A nanobody on a bacterial HPt domain: substitutions at the interface, worked one at a time

The target is an HPt domain-containing protein from bacteria; such domains typically pass phosphoryl groups along in signalling. The binder is a nanobody, numbered sequentially along the chain shown. Structures and outcomes here are all computed, read from a model's own scoring of the interface, and nothing has been measured.

Target sequence: MNFKELAENLYLDEDEYLELLVLFLETGTADLKKCLAAITAGDAEQAARAIHTFKGSSGNMGLTELYEGAIAAEKDIKNSRLEQGAQKIQPMLEKMDALDALVKAKNSGPSA
Starting binder sequence: EVQLVESGGGLVQAGGSLRLSCVASGILSNKNLMAWYRQPPGNERDWVATIYGDSGFYADSVKGRFTVSRDNAKNTLYLQMNSLEPEDTATYYCWDLIRKIWGQGTLVTVSS

Predicted starting complex, target first:
């Protein structure tokens, strides 16, 4: 993951991007979990709203893989394939966890 | 083969508390999307609460009174029910959405 390149594509300093990324990781993870909960409740409308919000925020952060995953999950949800949508969301949560770990490692500084 | 067995139901006075357990015969992890549902006598099954990782989500009718949690070391999902009302009378089921596995249910009766 090249945070400097991602920041440059958005006309931000790397530190500015990382600050926004920390916020995105927190709120985006909450949105994905909210989407899963709505799916278990059978609330397709709430599930669609939650994934749509995540799609927008991941796109704004230039996180293409997450953005494309959100498009696919949103399509399933809007077509009443709630289980398939949930199956696509789970890998996105794993990617969010992995990004969070990378950000924490960068903030702790390189070991050498 | 994963099986889910609910327990902890019974008769309780309004205002009382019960703790339901759902023991899985297979391994639970934070990747398991688990939920509690309830079926009131003569009615359809209603969503109660969902857990993913450490995050719990609740139906409006139980928010603030019920808490969902899990203990992965014991392969157990919990539902703590406080301030019980007669309208909470139902058979309570746990559910693994991805594996499509229901438990057999545990009856909760709340007397007025």
């Amino acid at each position: 993951m090249n945070f400097k390149e991602l920041a440059e594509n958005l006309y931000l300093d790397e530190d500015e991007y990382l600050e926004l990324l920390v916020l995105f990781l927190e709120t985006g993870t909450a949105d994905l979990k909210k989407c899963l909960a709505a799916i278990t409740a059978g609330d397709a409308e709430q599930a669609a709203r939650a994934i749509h919000t995540f799609k927008g925020s991941s796109g704004n952060m230039g996180l293409t893989e997450l953005y494309e995953g959100a498009i696919a999950a949103e399509k399933d949800i809007k077509n009443s394939r709630l289980e398939q949508g949930a199956q696509k969301i789970q890998p996105m949560l794993e990617k969010m966890d992995a990004l969070d770990a990378l950000v924490k490692a960068k903030n702790s500084g390189p070991s050498a | 083969e994963v099986q889910l067995v609910e327990s902890g139901g019974g008769l309780v006075q309004a205002g009382g508390s019960l703790r339901l357990s759902c023991v899985a015969s297979g391994i639970l992890s934070n990747k398991n999307l688990m939920a509690w549902y309830r079926q009131p006598p003569g009615n359809e099954r209603d969503w109660v609460a969902t857990i993913y990782g450490d995050s719990g989500f609740y139906a409006d009718s139980v928010k603030g009174r019920f808490t969902v949690s899990r203990d992965n070391a014991k392969n157990t999902l919990y539902l703590q029910m406080n301030s019980l009302e007669p309208e909470d009378t139902a058979t309570y089921y746990c559910w693994d959405l991805i594996r499509k596995i229901w438990g057999q249910g545990t009856l909760v009766t709340v007397s007025s």

The modelled binder sits across target helices. From its first loop, CDR1, Lys31 makes a backbone hydrogen bond to target Gln90 and a salt bridge with Glu94, while Leu33 rests on Leu36 and Thr40. From CDR2, Thr50 packs on Ala37 and hydrogen-bonds to Thr40, Tyr52 covers Lys33, Leu36, Gln90 and Leu93, Ser55 hydrogen-bonds to Lys33, and Phe57 lies over Lys33, Lys34 and Ala37. From CDR3, Leu97 meets Ile39 and Lys100 forms a salt bridge with Glu83. Framework residues Tyr37 and Trp47 touch Thr40, and Trp47 also reaches Ala41. Each trial below is compared with the incumbent, the best design so far.

Trial 1. Is Tyr52Val with Leu97Phe likely to make the binder stickier toward the target? Binder Tyr52 spans target Lys33, Leu36, Gln90 and Leu93; Leu97 touches only Ile39.
Result: Yes, likely far stickier. Val52 keeps Lys33 and Leu36 but gives up Gln90 and Leu93, while Phe97 adds Thr40 and Glu83 to Ile39. The larger aromatic ring may help, though the pair cannot be separated. Both substitutions are carried forward.

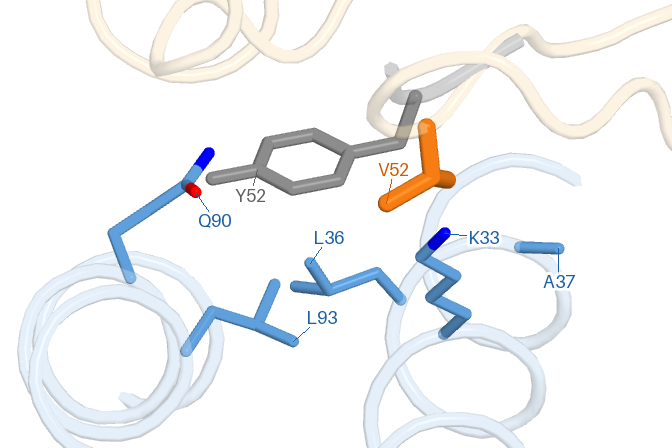
Binder Tyr52 (gray) and Val52 (orange) near target Lys33, Leu36, Ala37, Gln90 and Leu93 (blue). These views use one predicted model apiece and draw its polar contacts as dashes; the description keeps to bonds found in a majority of the models.

Trial 2. Can you tell me, is the Lys31Asn, Val52Tyr variant better, worse, or the same as the incumbent for binding the target? Binder Lys31 bonds to target Gln90 and pairs with Glu94; Val52 packs on Lys33 and Leu36.
Result: Much worse, by prediction. The model no longer places the binder with confidence, so there are no new contacts to read. Tyr52 also stood in the starting design, and neither substitution can be singled out. The incumbent stays.

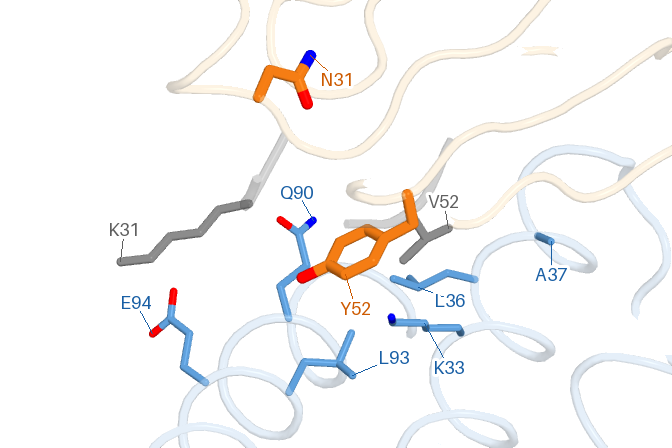
Val52Tyr and Lys31Asn on the binder, with target Lys33, Leu36, Ala37, Gln90, Leu93 and Glu94.

Trial 3. Tell me whether Leu33Trp with Phe57Ile affects how the binder binds the target. Binder Leu33 sits on target Leu36 and Thr40; Phe57 covers Lys33, Lys34 and Ala37.
Result: It seems to: predicted binding weakens greatly, and no reliable placement emerges. Trp33 may be too large for its spot, and Ile57 lacks an aromatic ring, but the trial cannot say which matters more. The incumbent stays.

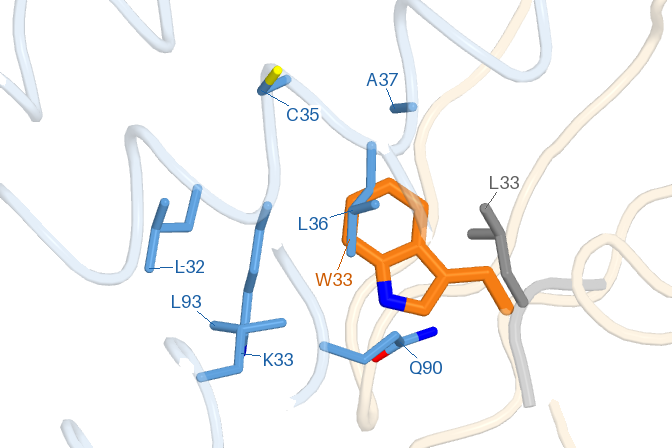
Leu33Trp laid onto the earlier design's pose, near target residues including Lys33, Leu36, Ala37, Gln90 and Leu93.

Trial 4. Is Thr50Asn with Ile98Leu likely to make the binder stickier toward the target? Binder Thr50 packs on target Ala37 and Thr40 and hydrogen-bonds to Thr40; Ile98 only grazes Gln87.
Result: No, likely less sticky. Asn50 hydrogen-bonds to the backbone of Ala37 instead and loses Thr40, as Leu33 also loses its packing there. Leu98 still makes only slight contact. The exchange at Thr40 may be the cost, though two residues changed. The incumbent stays.

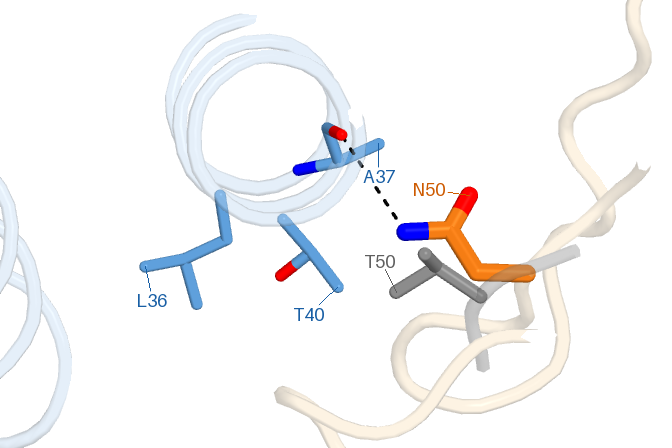
Thr50Asn on the binder beside target Leu36, Ala37 and Thr40.

Trial 5. Can you tell me, is the Asp54Thr variant better, worse, or the same as the incumbent for binding the target? Binder Asp54, in CDR2, comes only lightly near target Lys33.
Result: Much worse, by prediction, with the binder's placement now uncertain. So slight a contact does not explain so large a drop. Losing a negative charge close to a lysine may contribute. The incumbent stays.

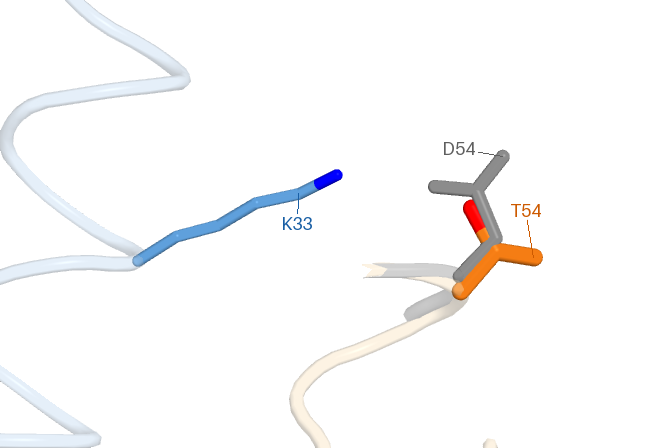
Asp54Thr laid onto the earlier design's pose, with target Lys33.

Trial 6. Tell me whether Thr50Asn with Phe97Arg affects how the binder binds the target. Binder Thr50 holds target Ala37 and Thr40; Phe97 packs on Ile39, Thr40 and Glu83.
Result: It seems to: predicted binding weakens greatly, and the model cannot settle on a pose. Arg97 puts a positive charge where a ring had met Ile39, which may be a poor trade even with Glu83 nearby. Asn50 may share the blame. The incumbent stays.

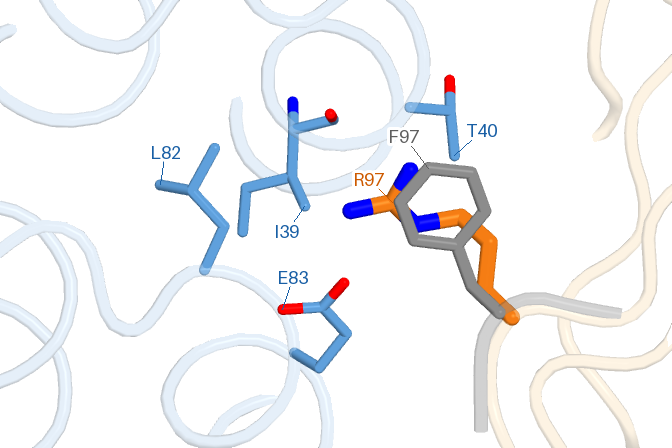
Phe97Arg laid onto the earlier design's pose, near target Ile39, Thr40, Leu82 and Glu83.

Trial 7. Is Phe57Thr likely to make the binder stickier toward the target? Binder Phe57 spreads over target Lys33, Lys34 and Ala37.
Result: No, likely far less sticky. The model gives no dependable placement for the variant. Thr57 is smaller and more polar, so it probably cannot replace the surface the ring covered. The incumbent stays.

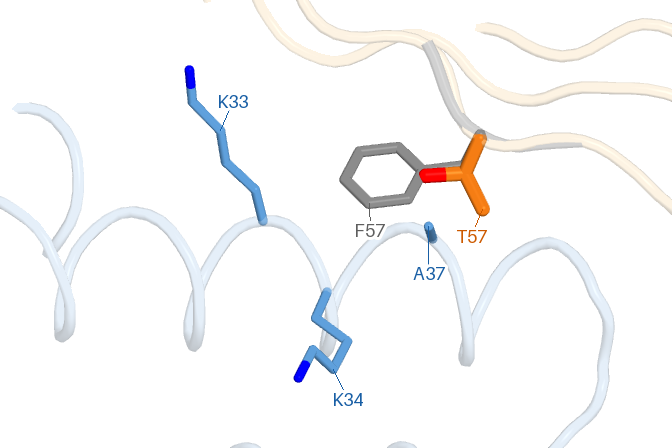
Phe57Thr laid onto the earlier design's pose, with target Lys33, Lys34 and Ala37.

Trial 8. Can you tell me, is the Ser55Asp variant better, worse, or the same as the incumbent for binding the target? Binder Ser55, in CDR2, hydrogen-bonds to target Lys33.
Result: Better, by prediction. Asp55 packs on Lys33 and forms a salt bridge with it. A negative charge facing a positive one likely suits this spot more than a neutral hydroxyl does. Asp55 is carried forward.

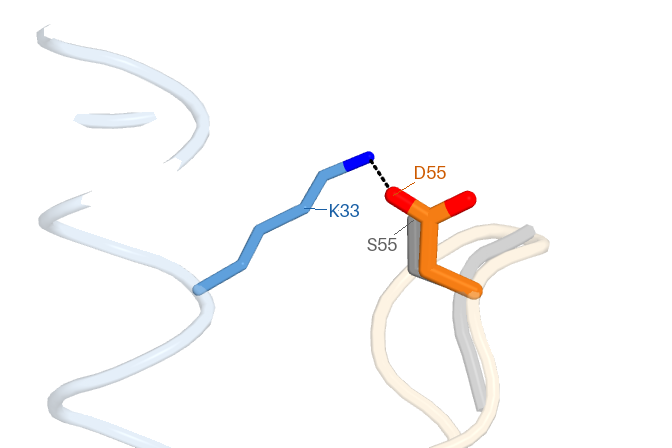
Ser55Asp on the binder beside target Lys33.

Trial 9. Tell me whether Lys31Asn, Ala35Ser and Val52Thr together affect how the binder binds the target. Binder Lys31 bonds to target Gln90 and pairs with Glu94, Ala35 lightly meets Thr40, and Val52 packs on Lys33 and Leu36.
Result: It seems to: predicted binding weakens greatly. Asn31 keeps the backbone bond to Gln90 and swaps the salt bridge for a hydrogen bond to Glu94. Ser35 changes little, while Thr52 loses Leu36. A more polar residue beside that leucine may hurt, but three substitutions are mixed here. The incumbent stays.

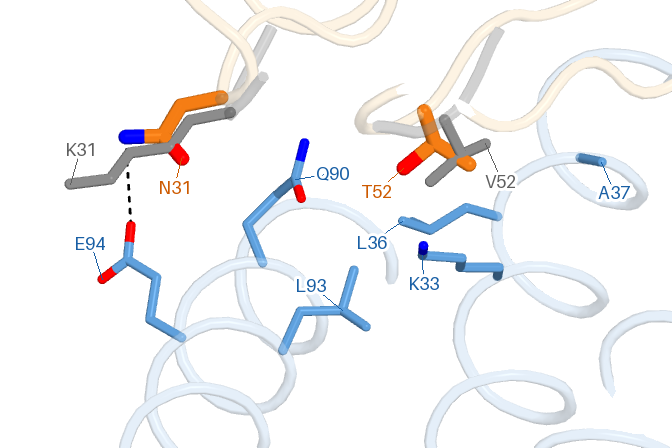
Val52Thr and Lys31Asn on the binder, near target Lys33, Leu36, Ala37, Gln90, Leu93 and Glu94.

Trial 10. Is Thr50Ile likely to make the binder stickier toward the target? Binder Thr50 packs on target Ala37 and Thr40 and hydrogen-bonds to Thr40.
Result: No, likely far less sticky, and the predicted pose is no longer trustworthy. Ile50 is bulkier and has no hydroxyl, so it cannot make the bond to Thr40. This substitution stands alone, so the loss belongs to it. The incumbent stays.

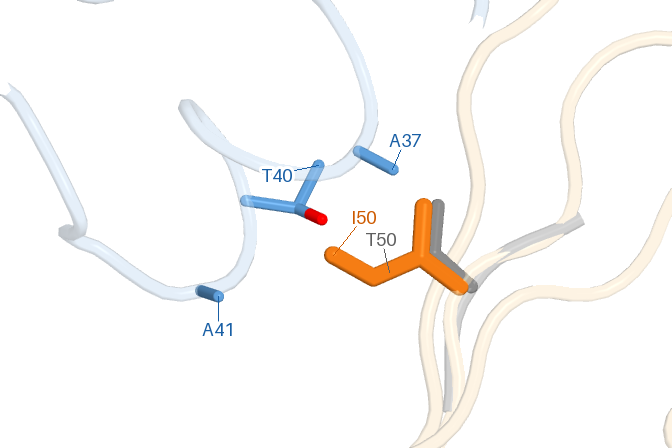
Thr50Ile laid onto the earlier design's pose, with target Ala37, Thr40 and Ala41.

Trial 11. Can you tell me, is the Thr50Lys, Phe97Leu, Lys100Ile variant better, worse, or the same as the incumbent for binding the target? Binder Thr50 holds target Ala37 and Thr40, Phe97 packs on Ile39, Thr40, Glu83 and Ala86, and Lys100 forms a salt bridge with Glu83.
Result: Much worse, by prediction, with no pose to rely on. The set removes a small hydroxyl residue, an aromatic ring and a charge pair at once, and any of these could contribute. The incumbent stays.

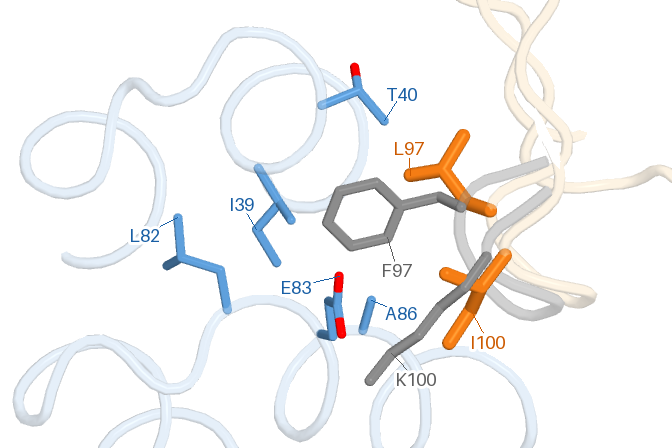
Phe97Leu and Lys100Ile laid onto the earlier design's pose, near target Ile39, Thr40, Leu82, Glu83 and Ala86.

Trial 12. Tell me whether Asn30Asp, Lys31Asn and Ile98Phe together affect how the binder binds the target. Binder Asn30 has no steady contact, Lys31 bonds to target Gln90 and pairs with Glu94, and Ile98 packs on Gln87.
Result: It seems to: predicted binding improves. Asn31 keeps the backbone bond to Gln90 but loses Glu94, Asp30 still touches nothing steadily, and Trp47 loses Thr40. Phe98 now covers Ala86, Gln87 and Gln90. That wider aromatic contact may outweigh the losses, though the trial does not isolate it. All three are carried forward.

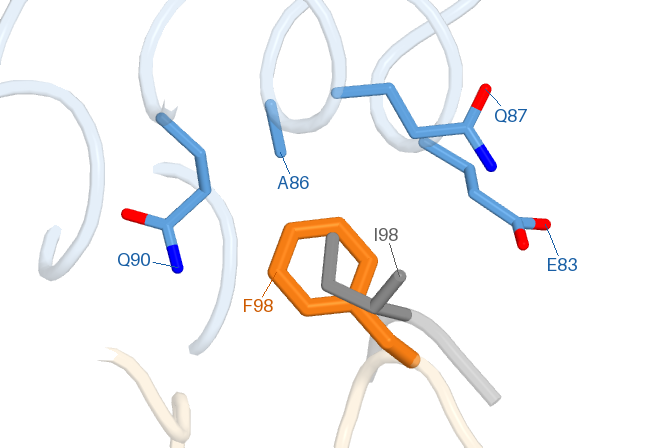
Ile98Phe on the binder beside target Glu83, Ala86, Gln87 and Gln90.

Trial 13. Is Phe57Asp likely to make the binder stickier toward the target? Binder Phe57 covers target Lys33, Lys34 and Ala37.
Result: No, likely far less sticky. Asp57 packs only on Ala37. An acid near two lysines might sound attractive, yet no salt bridge appears, and the ring's broad contact is probably what is missed. The incumbent stays.

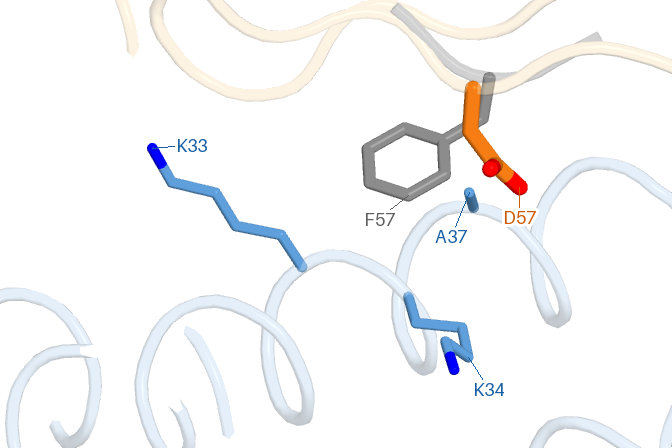
Phe57Asp on the binder, with target Lys33, Lys34 and Ala37.

Trial 14. Can you tell me, is the Val52Met variant better, worse, or the same as the incumbent for binding the target? Binder Val52 packs on target Lys33 and Leu36.
Result: Worse, by prediction. Met52 touches the same two residues, so the contacts do not explain the drop. The incumbent stays.

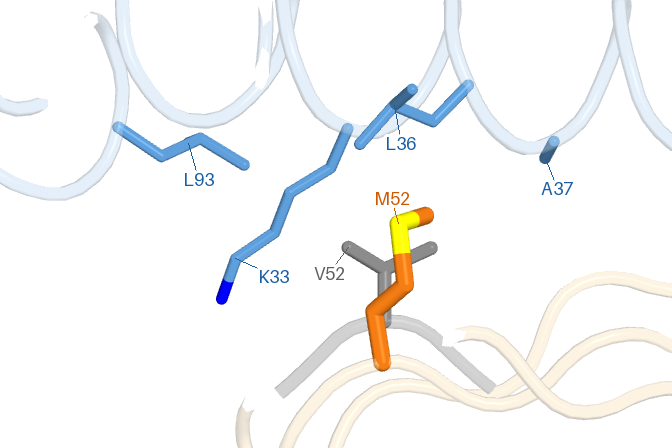
Val52Met on the binder near target Lys33, Leu36, Ala37 and Leu93.

Trial 15. Tell me whether Val52Tyr, Phe57Tyr and Phe98Arg together affect how the binder binds the target. Binder Val52 packs on target Lys33 and Leu36, Phe57 on Lys33, Lys34 and Ala37, and Phe98 on Ala86, Gln87 and Gln90.
Result: It seems to: predicted binding weakens greatly. Tyr52 adds Leu93 and Lys100 gains packing on Glu83, but Tyr57 loses Lys34, Arg98 has no steady contact, Asn31 loses its bond to Gln90, and Asp55 no longer packs on Lys33. Losing the ring at 98 may matter most, but that is unproven. The incumbent stays.

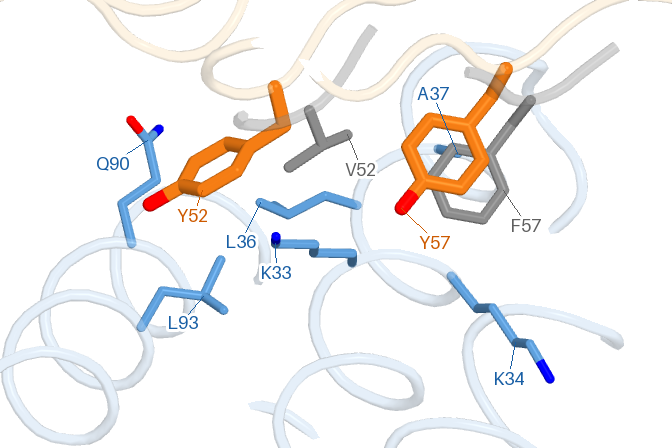
Val52Tyr and Phe57Tyr on the binder, with target Lys33, Lys34, Leu36, Ala37, Gln90 and Leu93.

Trial 16. Is Phe97Met with Phe98Glu likely to make the binder stickier toward the target? Binder Phe97 packs on target Ile39, Thr40, Glu83 and Ala86; Phe98 packs on Ala86, Gln87 and Gln90.
Result: No, likely far less sticky, and the binder's position becomes unclear. Two neighbouring rings vanish together, and Glu98 brings a negative charge to a surface that includes Glu83. The shares cannot be divided. The incumbent stays.

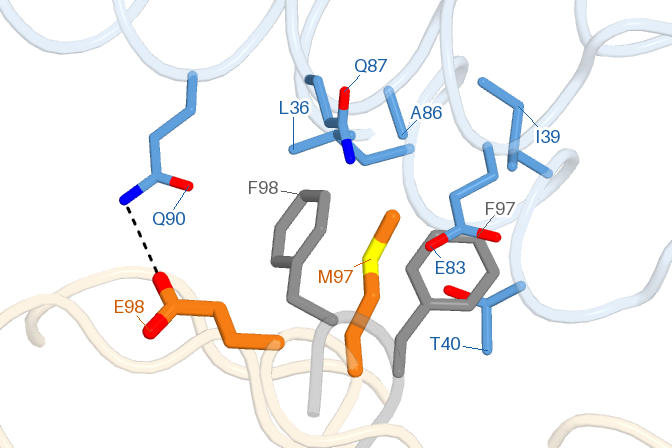
Phe97Met and Phe98Glu on the binder, near target residues including Ile39, Thr40, Glu83, Ala86, Gln87 and Gln90.

Trial 17. Can you tell me, is the Gly53Asn variant better, worse, or the same as the incumbent for binding the target? Binder Gly53, in CDR2, just brushes target Lys33.
Result: About the same, by prediction. Asn53 does pack on Lys33, but the added contact brings no clear gain, perhaps because neighbouring residues already engage that lysine. The incumbent stays.

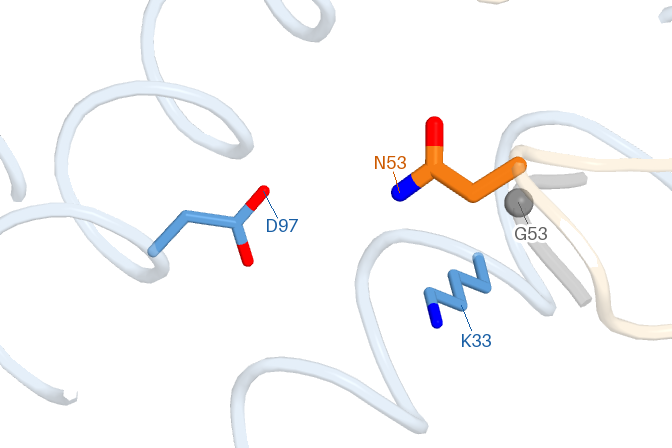
Gly53Asn on the binder beside target Lys33 and Asp97.

Trial 18. Tell me whether Phe97Tyr affects how the binder binds the target. Binder Phe97 packs on target Ile39, Thr40, Glu83 and Ala86.
Result: It doesn't appear to; predicted binding is about the same. Tyr97 hydrogen-bonds to the backbone of Glu83 but loses Ala86. The ring remains, and the gain and loss may roughly cancel. The incumbent stays.

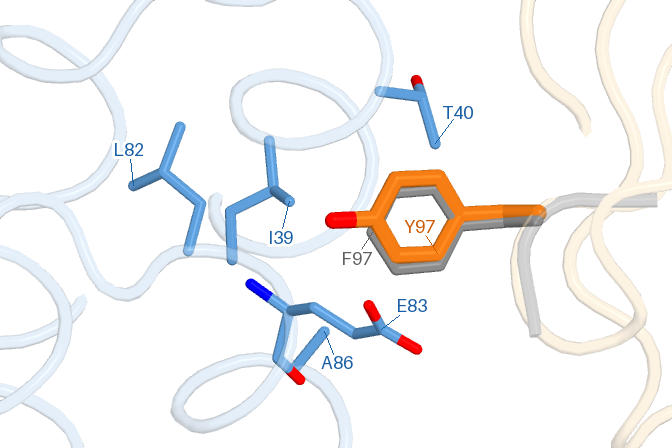
Phe97Tyr on the binder near target Ile39, Thr40, Leu82, Glu83 and Ala86.

Trial 19. Is Leu33Asp likely to make the binder stickier toward the target? Binder Leu33, in CDR1, packs on target Leu36 and Thr40.
Result: No, likely far less sticky, with no credible pose predicted. Asp33 places a charge against Leu36, where an oily side chain had been, and that is a likely reason for the loss. The incumbent stays.

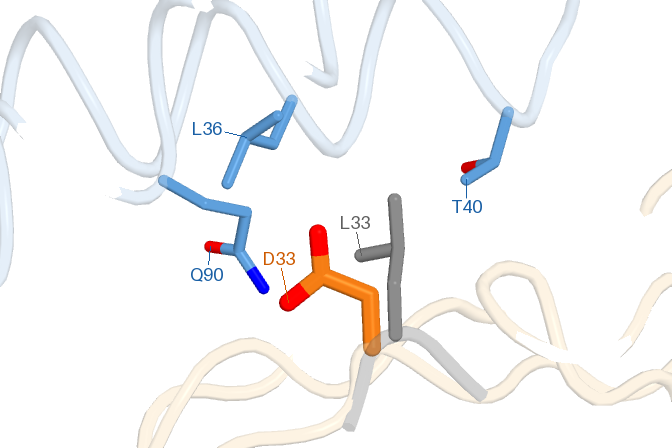
Leu33Asp laid onto the earlier design's pose, with target Leu36, Thr40 and Gln90.

The best design overall is therefore the one reached in trial 12. It differs from the start by Asn30Asp, Lys31Asn, Tyr52Val, Ser55Asp, Leu97Phe and Ile98Phe, and is predicted to bind far better than the start.

Final binder sequence: EVQLVESGGGLVQAGGSLRLSCVASGILSDNNLMAWYRQPPGNERDWVATIVGDDGFYADSVKGRFTVSRDNAKNTLYLQMNSLEPEDTATYYCWDFFRKIWGQGTLVTVSS

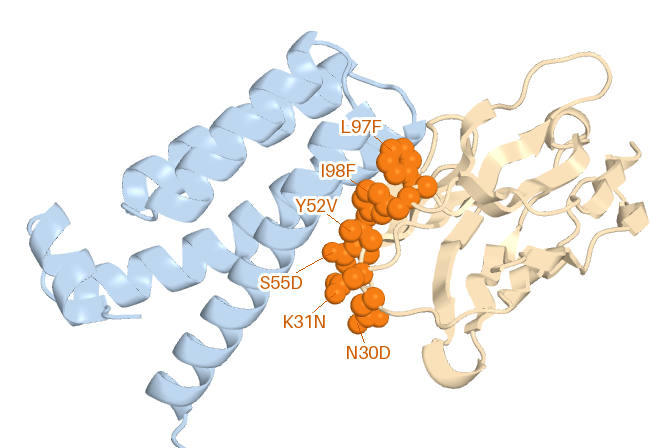
The whole final complex, target pale blue and binder pale orange, with the side chains that differ from the start as orange spheres.

What does this target want from a binder? The predictions favor an oily, closely fitted centre with matched charges at its edges. At the centre, facing target Leu36, Ala37 and Thr40, they favor Leu at 33, with no charge there, and Thr at 50, small and able to hydrogen-bond; Ile at 50 fails alone, and Asn and Lys fail in company. Position 57 wants the Phe ring over Lys33, Lys34 and Ala37: Thr and Asp each fail alone. Val suits position 52 better than Met, while Tyr and Thr there lose only in mixed sets.

In CDR3, an aromatic residue at 97 is favored, Phe and Tyr being about equal. Phe at 98 looks useful over Ala86, Gln87 and Gln90, but it was never tested alone. For charge, Asp at 55 pairs well with target Lys33, and Asp54 is best left in place, for reasons the contacts leave open. Lys100 pairs with Glu83, and its removal was tried only alongside other changes. Position 31 is unsettled: Asn appears in the best design and also in losing sets. Above all, the predictions advise against trading the central oily or aromatic side chains for polar or charged ones, and against counting a new contact as a gain in itself.